# Mutating a minibinder against TrmO

The target is tRNA (N6-threonylcarbamoyladenosine(37)-N6)-methyltransferase TrmO.

Target sequence: MKIYSIGIMRSCNQNFQKIEIFEDFSKGLKGIEDSQHLWILYWLHKISRDQRKVLQVHPMGNLTQPKRGVFTTRSPARPNPIGLTKVKLVKKEGNILIVQGLDAFEGSPVLDIKSF

Starting binder sequence: GDLNFKSVEEFLKFFIENNQEEFEEILKKPNPSKEDFWDLFEEKGYRLYYELKRVGKLKSPELEEIDNSDDDFEIKLGKVFPIFYPKIMRLLQ

The predicted pose of the binder on its target:
Amino acid sequence: MKIYSIGIMRSCNQNFQKIEIFEDFSKGLKGIEDSQHLWILYWLHKISRDQRKVLQVHPMGNLTQPKRGVFTTRSPARPNPIGLTKVKLVKKEGNILIVQGLDAFEGSPVLDIKSF
Amino acid sequence: GDLNFKSVEEFLKFFIENNQEEFEEILKKPNPSKEDFWDLFEEKGYRLYYELKRVGKLKSPELEEIDNSDDDFEIKLGKVFPIFYPKIMRLLQ
């Protein structure tokens, strides 16, 4: 099974963030302007190989509590570090989406976009 | 404006504004808990804070020992979140 990025996080400032969708996938943006919000799925590419082996964590980092399974948490340290963020779509300029509420790092691979 | 913050408080103010709908959802609960705010920071807030600090766009010298430690992500967040949480609550007033 292979997964590949459809785009990349570009600039991020306090007001707006830009997502570039690669030309090969740009036809998938048809009609996206009708959406007010989008789910952005992106790869947490800075999560290390060792962090991807994590299956259990202490609740709220409290060592006095027994560990619970990582799938009951929002920890980025997990087998497949996928970021999931709801954003407001401000506008589309060609293959660039201008959004608010995206706090992914510049250079983060975009995996998918789903309507909200 | 480029993301650049002089303090943890300045960063938290930005993070609240950038996630206004999520914060509003938490505050609509009859008894909002510390865990509700933890989930949001665990998912995206602490990673953004840490990266901004690492590239020199956020100043938080009071947290240097924690942030630079060899602790796991959850443990680091567990140590900084008691510092973040009162500031969040004050900013939401």

All structures and binding effects here are computational predictions, with no experimental measurements behind them.

## L3I/F5L/F73M/E74L

Against the starting binder, which serves as the current lead, L3I/F5L/F73M/E74L is predicted to bind worse. In the binder's opening loop, I3 extends its packing to target C12 and N13, but L5 loses touch with target Q14. In helix 4, M73 moves from target P76 to I47, and L74 cannot make the glutamate's hydrogen bond to target S75. Any of these shifts could contribute, and the variant is dropped.

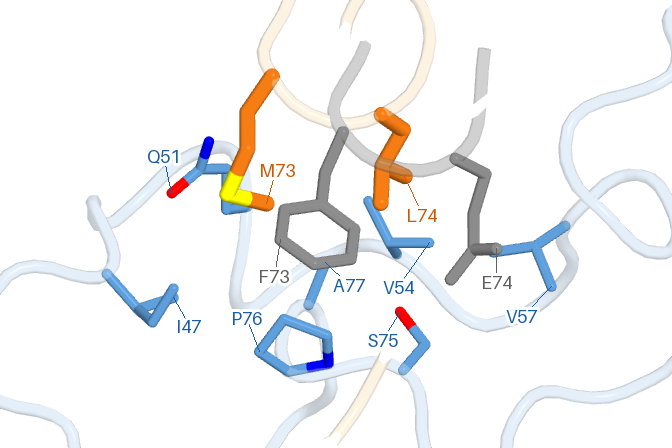
E74L and F73M near target I47, V57, S75, P76 and A77, with old side chains in gray, new ones in orange and target residues in blue. In every panel, a dashed line is a polar contact in that particular model; the text counts only contacts that most of the models share.

## N18Q/E43Q/E74Q/I75L

With N18Q/E43Q/E74Q/I75L, predicted engagement with the target fades. The binder's Q43 and Q74 pick up hydrogen bonds to the backbone of target L84 and H58, respectively, while L75 loses target G61. In helix 1, N18 hydrogen-bonds to the backbone of target G101, which Q18 only grazes. Its extra methylene may carry the amide past that partner. The lead stays.

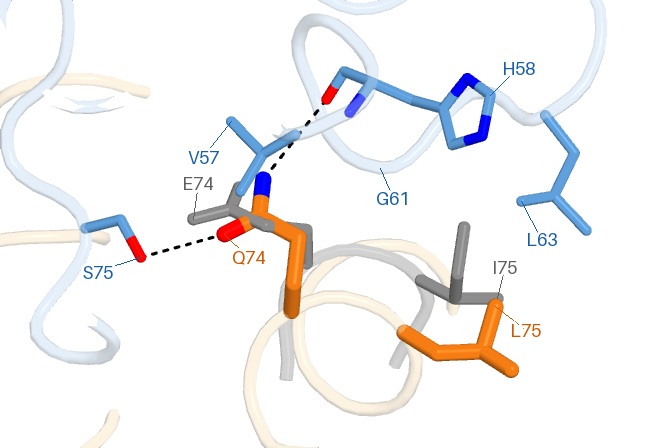
E74Q and I75L beside target V57, H58, G61, L63 and S75.

## L3S

L3S is predicted to reduce affinity. The binder's leucine packs against target Q14, while the small, polar serine hardly reaches it. As the only mutation, it suggests that nonpolar bulk in this loop is useful, so L3 is kept.

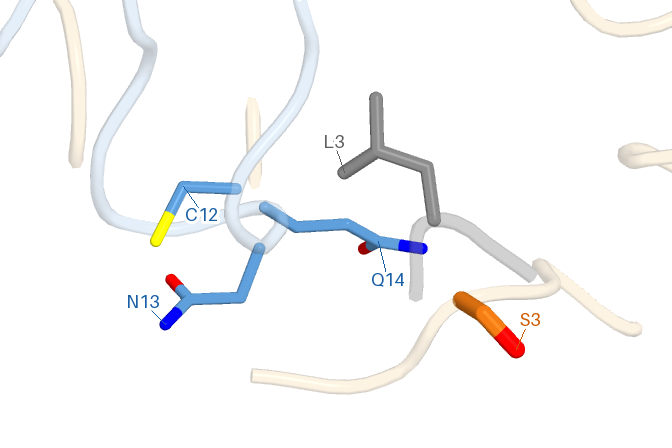
L3S next to target C12, N13 and Q14.

## N18Q/K44R/E74Q

N18Q/K44R/E74Q is computed to bind far worse than the current lead. The original side chains meet target G101, D103 and V57/S75, respectively. The variant has no reliable placement on the target, so its contacts cannot tell us which mutation matters. It is discarded.

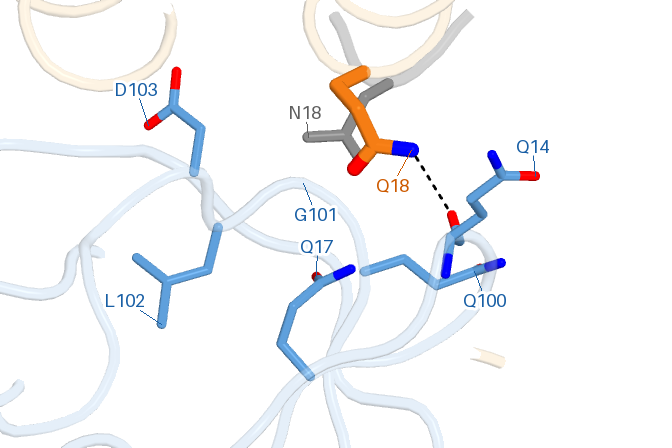
N18Q with target Q14, Q17 and Q100 to D103.

## N19L/E22S/E42R

The N19L/E22S/E42R variant's modelled engagement falls sharply, leaving no trustworthy arrangement of the complex. Binder N19 and E22 have little or no target contact, but E42 in helix 2 hydrogen-bonds to the backbone of target R74 and S75. Arginine is a plausible culprit, since it cannot accept those bonds and brings positive charge toward target R74. The lead is unchanged.

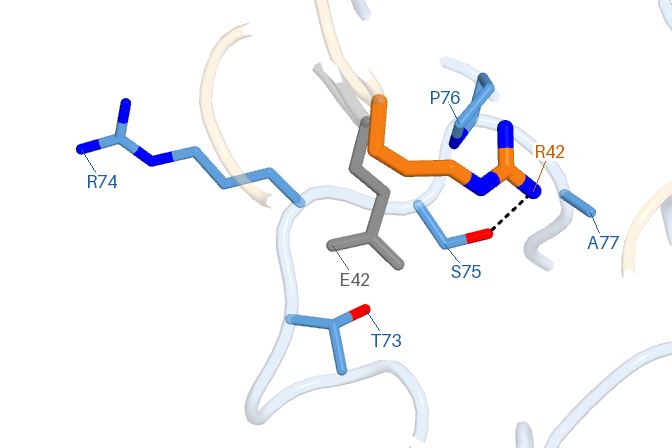
E42R beside target T73 to A77.

## D39E/E42S/E51A

D39E/E42S/E51A is a strongly affinity-reducing change in the prediction and is set aside. No dependable binding geometry emerges. Serine may be too short to replace binder E42, and alanine cannot make binder E51's salt bridge to target K46. The effect of D39E, beside target R74, cannot be separated from these.

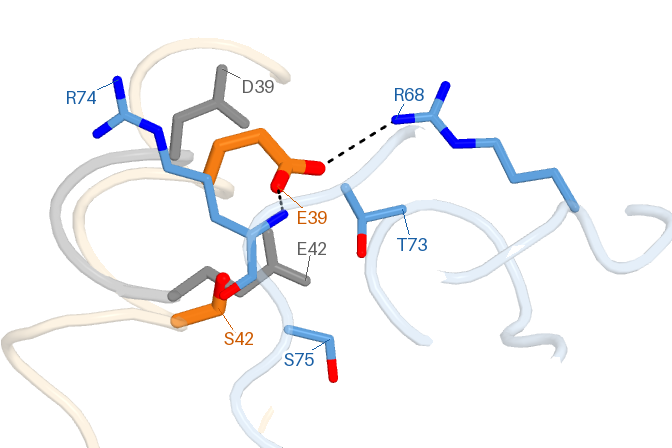
E42S and D39E near target R68, T73, R74 and S75.

## L3E/E21D/L48Y

Compared with the current lead, L3E/E21D/L48Y has worse predicted binding. Binder Y48 gains packing on target D103 and F105 and a hydrogen bond to the D103 backbone. However, E3 slips from target Q14 to N13, and the shorter D21 gives up a hydrogen bond to target H37 and a salt bridge to target K86. Binder N18 also releases target G101. These losses apparently outweigh the gain, and the lead stands.

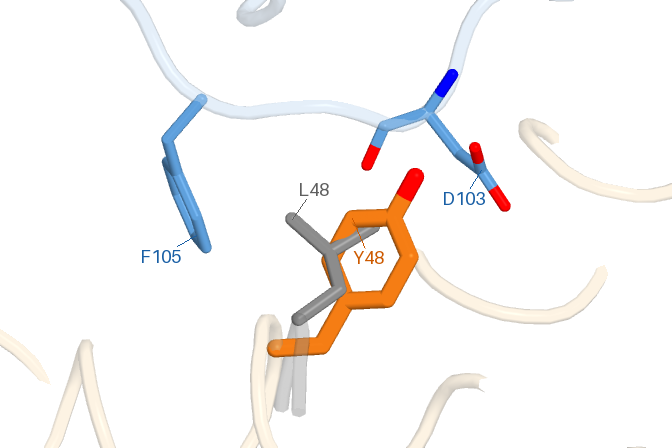
L48Y next to target D103 and F105.

## Y46E

With Y46E, engagement is expected to intensify. The binder's helix 2 tyrosine has no lasting target contact, whereas glutamate hydrogen-bonds to the backbone of target K46 and packs against target K46, I47 and F105. A carboxylate suits exposed backbone NH groups, which probably explains the benefit. Contacts shift elsewhere too: binder D2 reaches target E106, while binder R47 leaves target L44 and P76. This variant becomes the current lead.

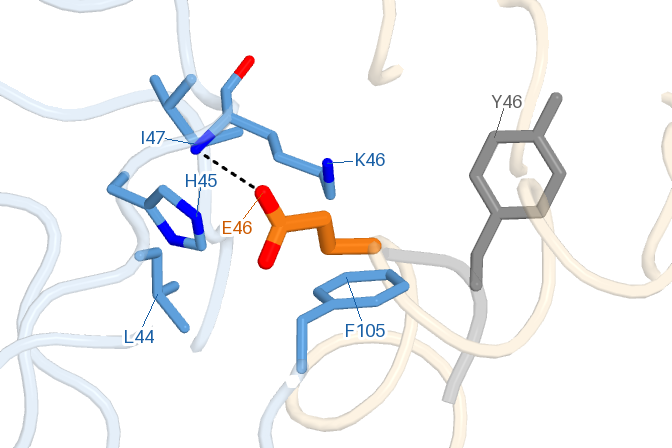
Y46E among target L44 to I47 and F105, with the old binder laid onto the new pose.

## E17N/D39E/E74D

E17N/D39E/E74D is predicted to enhance affinity and takes over as lead. Binder N17 hydrogen-bonds to target N15 and the Q14 backbone, where glutamate had no steady partner. The longer E39 adds a salt bridge to its packing on target R74, and D74 preserves the contacts with target V57 and S75. The new polar pairings are likely contributors, though none is tested alone.

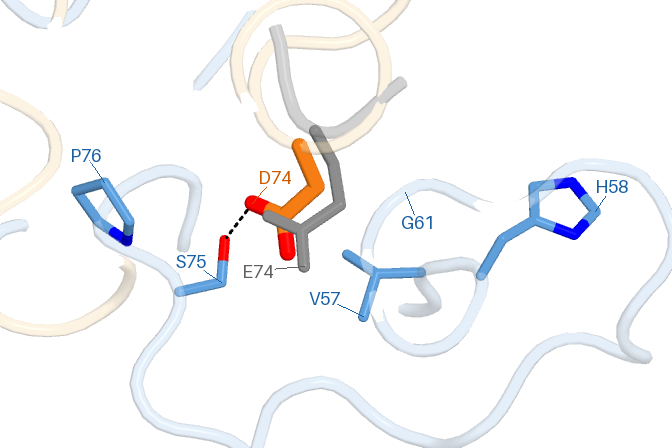
E74D near target V57, H58, G61, S75 and P76.

## I75V

I75V and the current lead come out about equivalent in predicted binding. The smaller helix 4 side chain still packs on target L63 and touches target G61 in place of H58. Isoleucine's extra carbon seems dispensable, and the lead is retained.

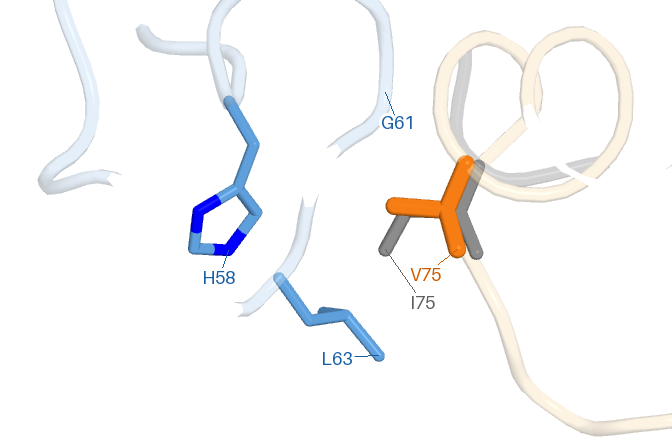
I75V beside target H58, G61 and L63.

## F14W/K44R/L52A/I75V

Modelled engagement strengthens with F14W/K44R/L52A/I75V, which becomes the current lead. In helix 1, W14 keeps the packing on target Q14 and adds a hydrogen bond to its backbone, something phenylalanine cannot donate. Binder R44 packs on target D103 but loses lysine's salt bridge there and its hydrogen bond to target T85. Binder A52 makes no steady contact, and I75V was neutral alone. Tryptophan is an appealing explanation, but an unproven one.

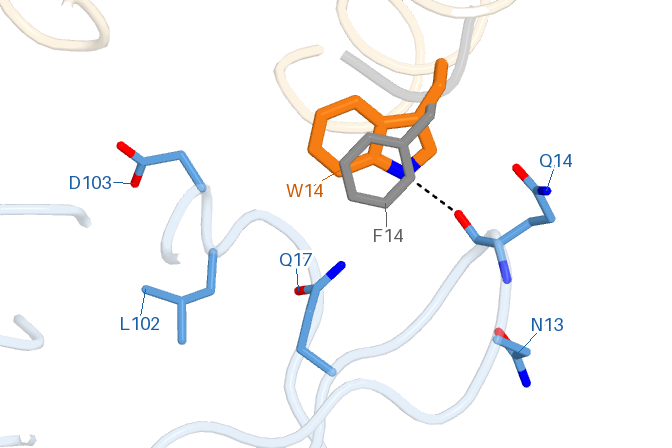
F14W among target N13, Q14, Q17, L102 and D103.

## W14F/N17E/N18E

W14F/N17E/N18E is predicted to reduce affinity greatly, so the lead stays. Binder F14 loses the hydrogen bond to target Q14, and E17 loses those to target N15 and Q100. Binder E18 keeps target Q17 but abandons N18's bonds to target Q100, G101 and L102. Carboxylates cannot donate hydrogen bonds as asparagine does, and E18 lies against the acidic target D103, both of which may destabilize this patch.

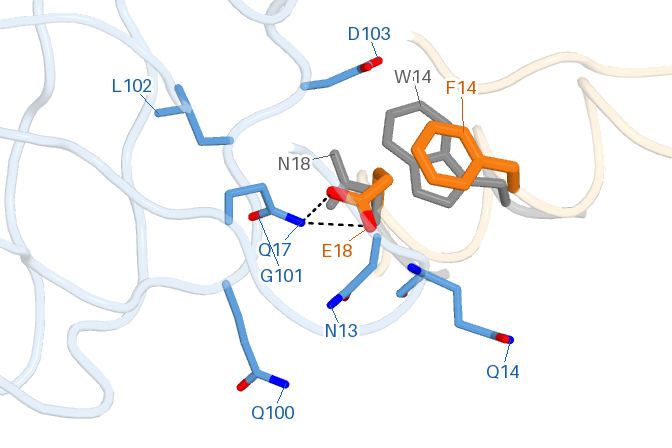
N18E and W14F near target Q14, Q17 and Q100 to D103.

## F41I/E43Q/L58G

The F41I/E43Q/L58G variant's predicted engagement remains about steady. Binder positions 41 and 58 make no regular target contact before or after. Binder Q43 trades a salt bridge with target R74 for hydrogen bonds to R74 and the target L84 backbone. The exchange may be roughly even, and the variant is not carried forward.

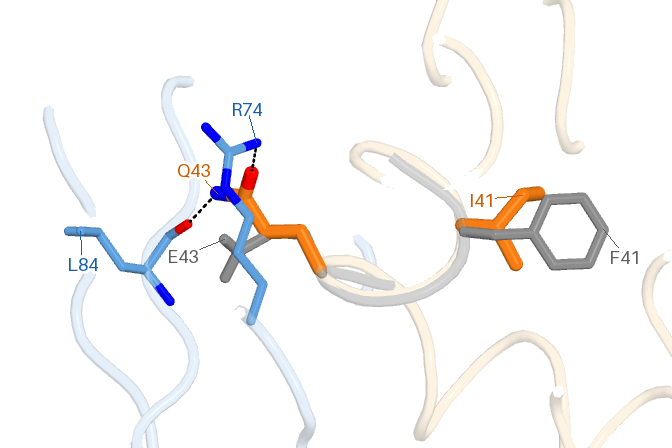
E43Q and F41I with target R74 and L84.

## G1Y/E43M/D74L

G1Y/E43M/D74L is computed to be far worse than the current lead and is dropped. Binder Y1 finds target F105. M43 still packs on target R74 but without a salt bridge, and L74 packs on target V57 and S75 without aspartate's hydrogen bond to the target H58 backbone. Nonpolar contact appears to be a poor substitute for these polar interactions.

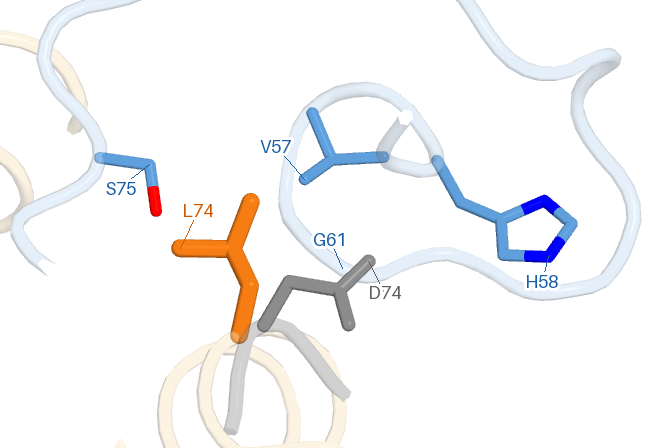
D74L beside target V57, H58, G61 and S75.

## N17R/E21W/W38Y/E42Q

N17R/E21W/W38Y/E42Q is an affinity-reducing change in the model. Binder R17 bonds to target Q14 instead of N15 and Q100, and W21 packs on target K86 while losing the hydrogen bond to target H37. Y38 keeps target M60. Q42 holds the backbone of target R74 but not S75, perhaps because an amide has fewer accepting oxygens than a carboxylate. The lead remains.

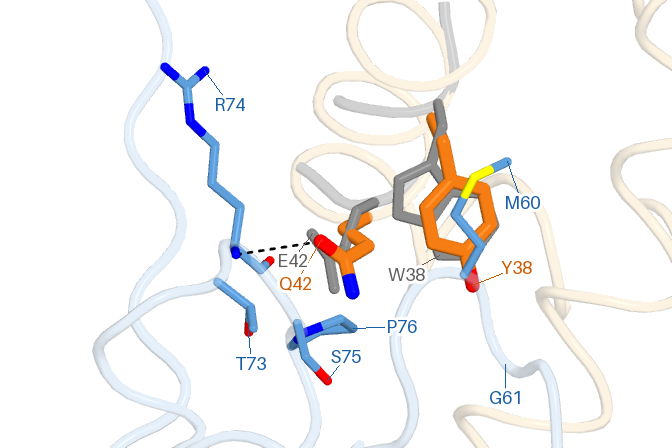
E42Q and W38Y near target M60, R74, S75 and P76.

## G1Q/D2P/W38E/E43W

Predicted engagement drops steeply for G1Q/D2P/W38E/E43W, which has no credible bound position and is discarded. The mutations alter the binder's loop by target E106, remove its aromatic ring from target M60, and replace the acid facing target R74 with a bulky ring. Each could hurt, but there are no reliable new contacts to decide among them.

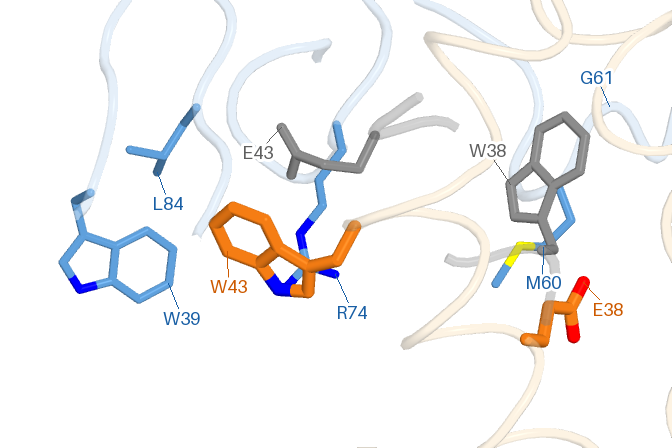
E43W and W38E near target W39, M60, R74 and L84.

## Y50W

Y50W has worse predicted binding than the current lead. Either ring in helix 2 packs on target K46 and F105, but only tyrosine hydrogen-bonds to the K46 backbone. This single mutation suggests that the placement of the hydroxyl matters more than ring size, and Y50 stays.

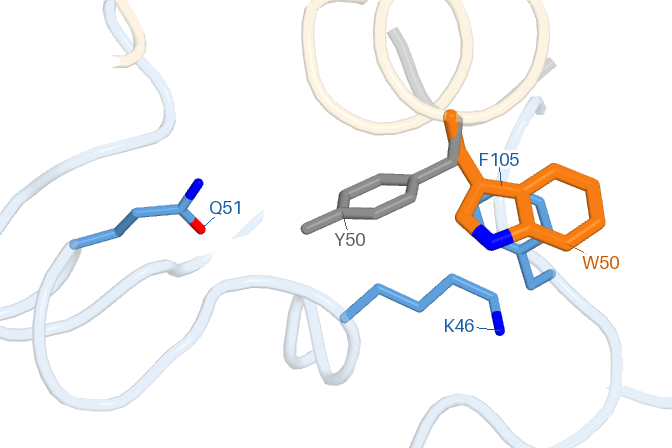
Y50W beside target K46, Q51 and F105.

## K34P/E46A/E51F

K34P/E46A/E51F is expected to weaken affinity severely. Binder position 34 only brushes target M60 either way, though proline can disturb a helix, and F51 adds packing on target K46. Binder A46 loses glutamate's packing and its hydrogen bonds to the backbone of target H45 and K46. Given the Y46E result, that loss is the likeliest cause. The lead is kept.

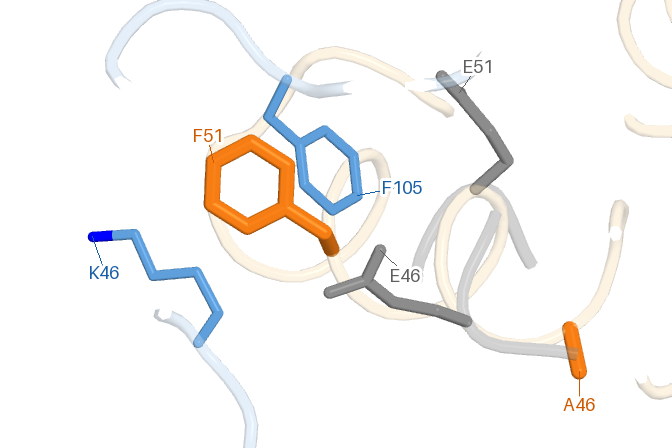
E46A and E51F near target K46 and F105, with the old binder laid onto the new pose.

## E43Q/V55I/P82E

With E43Q/V55I/P82E, predicted engagement intensifies, and the variant becomes the lead. Binder Q43 again replaces the salt bridge with hydrogen bonds to target R74 and the L84 backbone, while I55 and E82 have no steady target contact. Since E43Q also appears in weaker and neutral variants, the contacts alone do not explain the gain. Removing a proline may help helix 4, but that is untested.

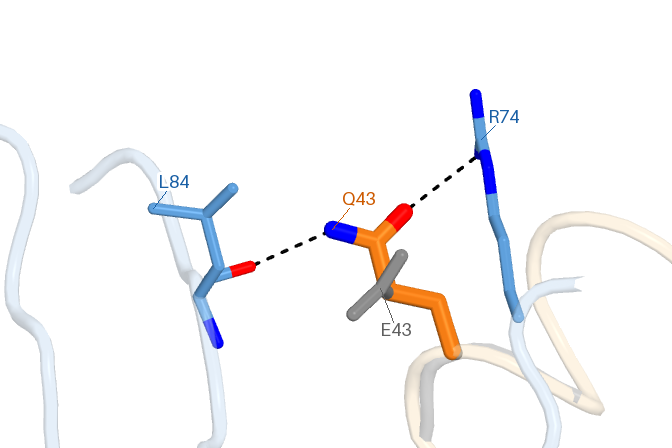
E43Q next to target R74 and L84.

## The final design and what TrmO favors

This last lead is the best design overall, with a confidently modelled interface and far better predicted binding than the start. It carries F14W, E17N, D39E, E43Q, K44R, Y46E, L52A, V55I, E74D, I75V and P82E.

Final binder sequence: GDLNFKSVEEFLKWFINNNQEEFEEILKKPNPSKEDFWELFEQRGERLYYEAKRIGKLKSPELEEIDNSDDDFDVKLGKVFEIFYPKIMRLLQ

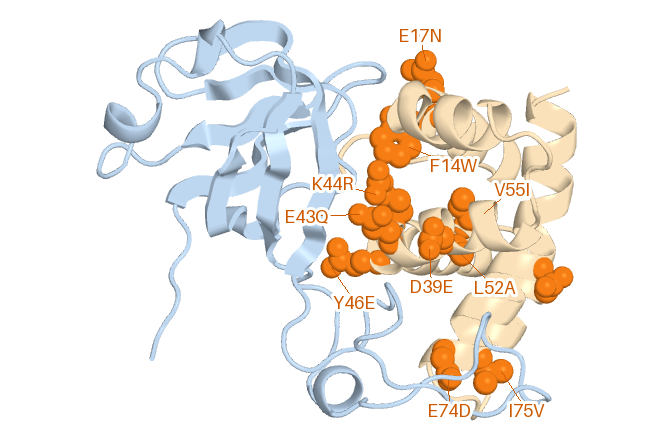
The final complex, with the target in pale blue, the binder in pale orange and side chains that differ from the start as orange spheres.

The predictions favor side chains that hydrogen-bond to the backbone of the target's loops. The clearest evidence comes from single mutations around target K46 and F105, which favor glutamate at binder position 46 and tyrosine at 50. Grouped mutations suggest keeping binder E42 against the backbone of target R74 and S75, with E39 and a polar Q43 or E43 near the R74 side chain. They also favor binder N18 at target Q100 to L102, N17 beside it, E21 at target H37, and D74 by target V57 and H58.

Packing completes the modelled interface: binder L3 and W14 on target Q14, binder W38 and F81 on target M60, and valine or isoleucine at binder position 75 on target L63.

The predictions argue against shrinking binder L3 to serine, lengthening N18, replacing E42 or E46, or making positions 43 and 74 nonpolar. On this target, added packing repeatedly fails to rescue a variant that loses well-placed hydrogen bonds.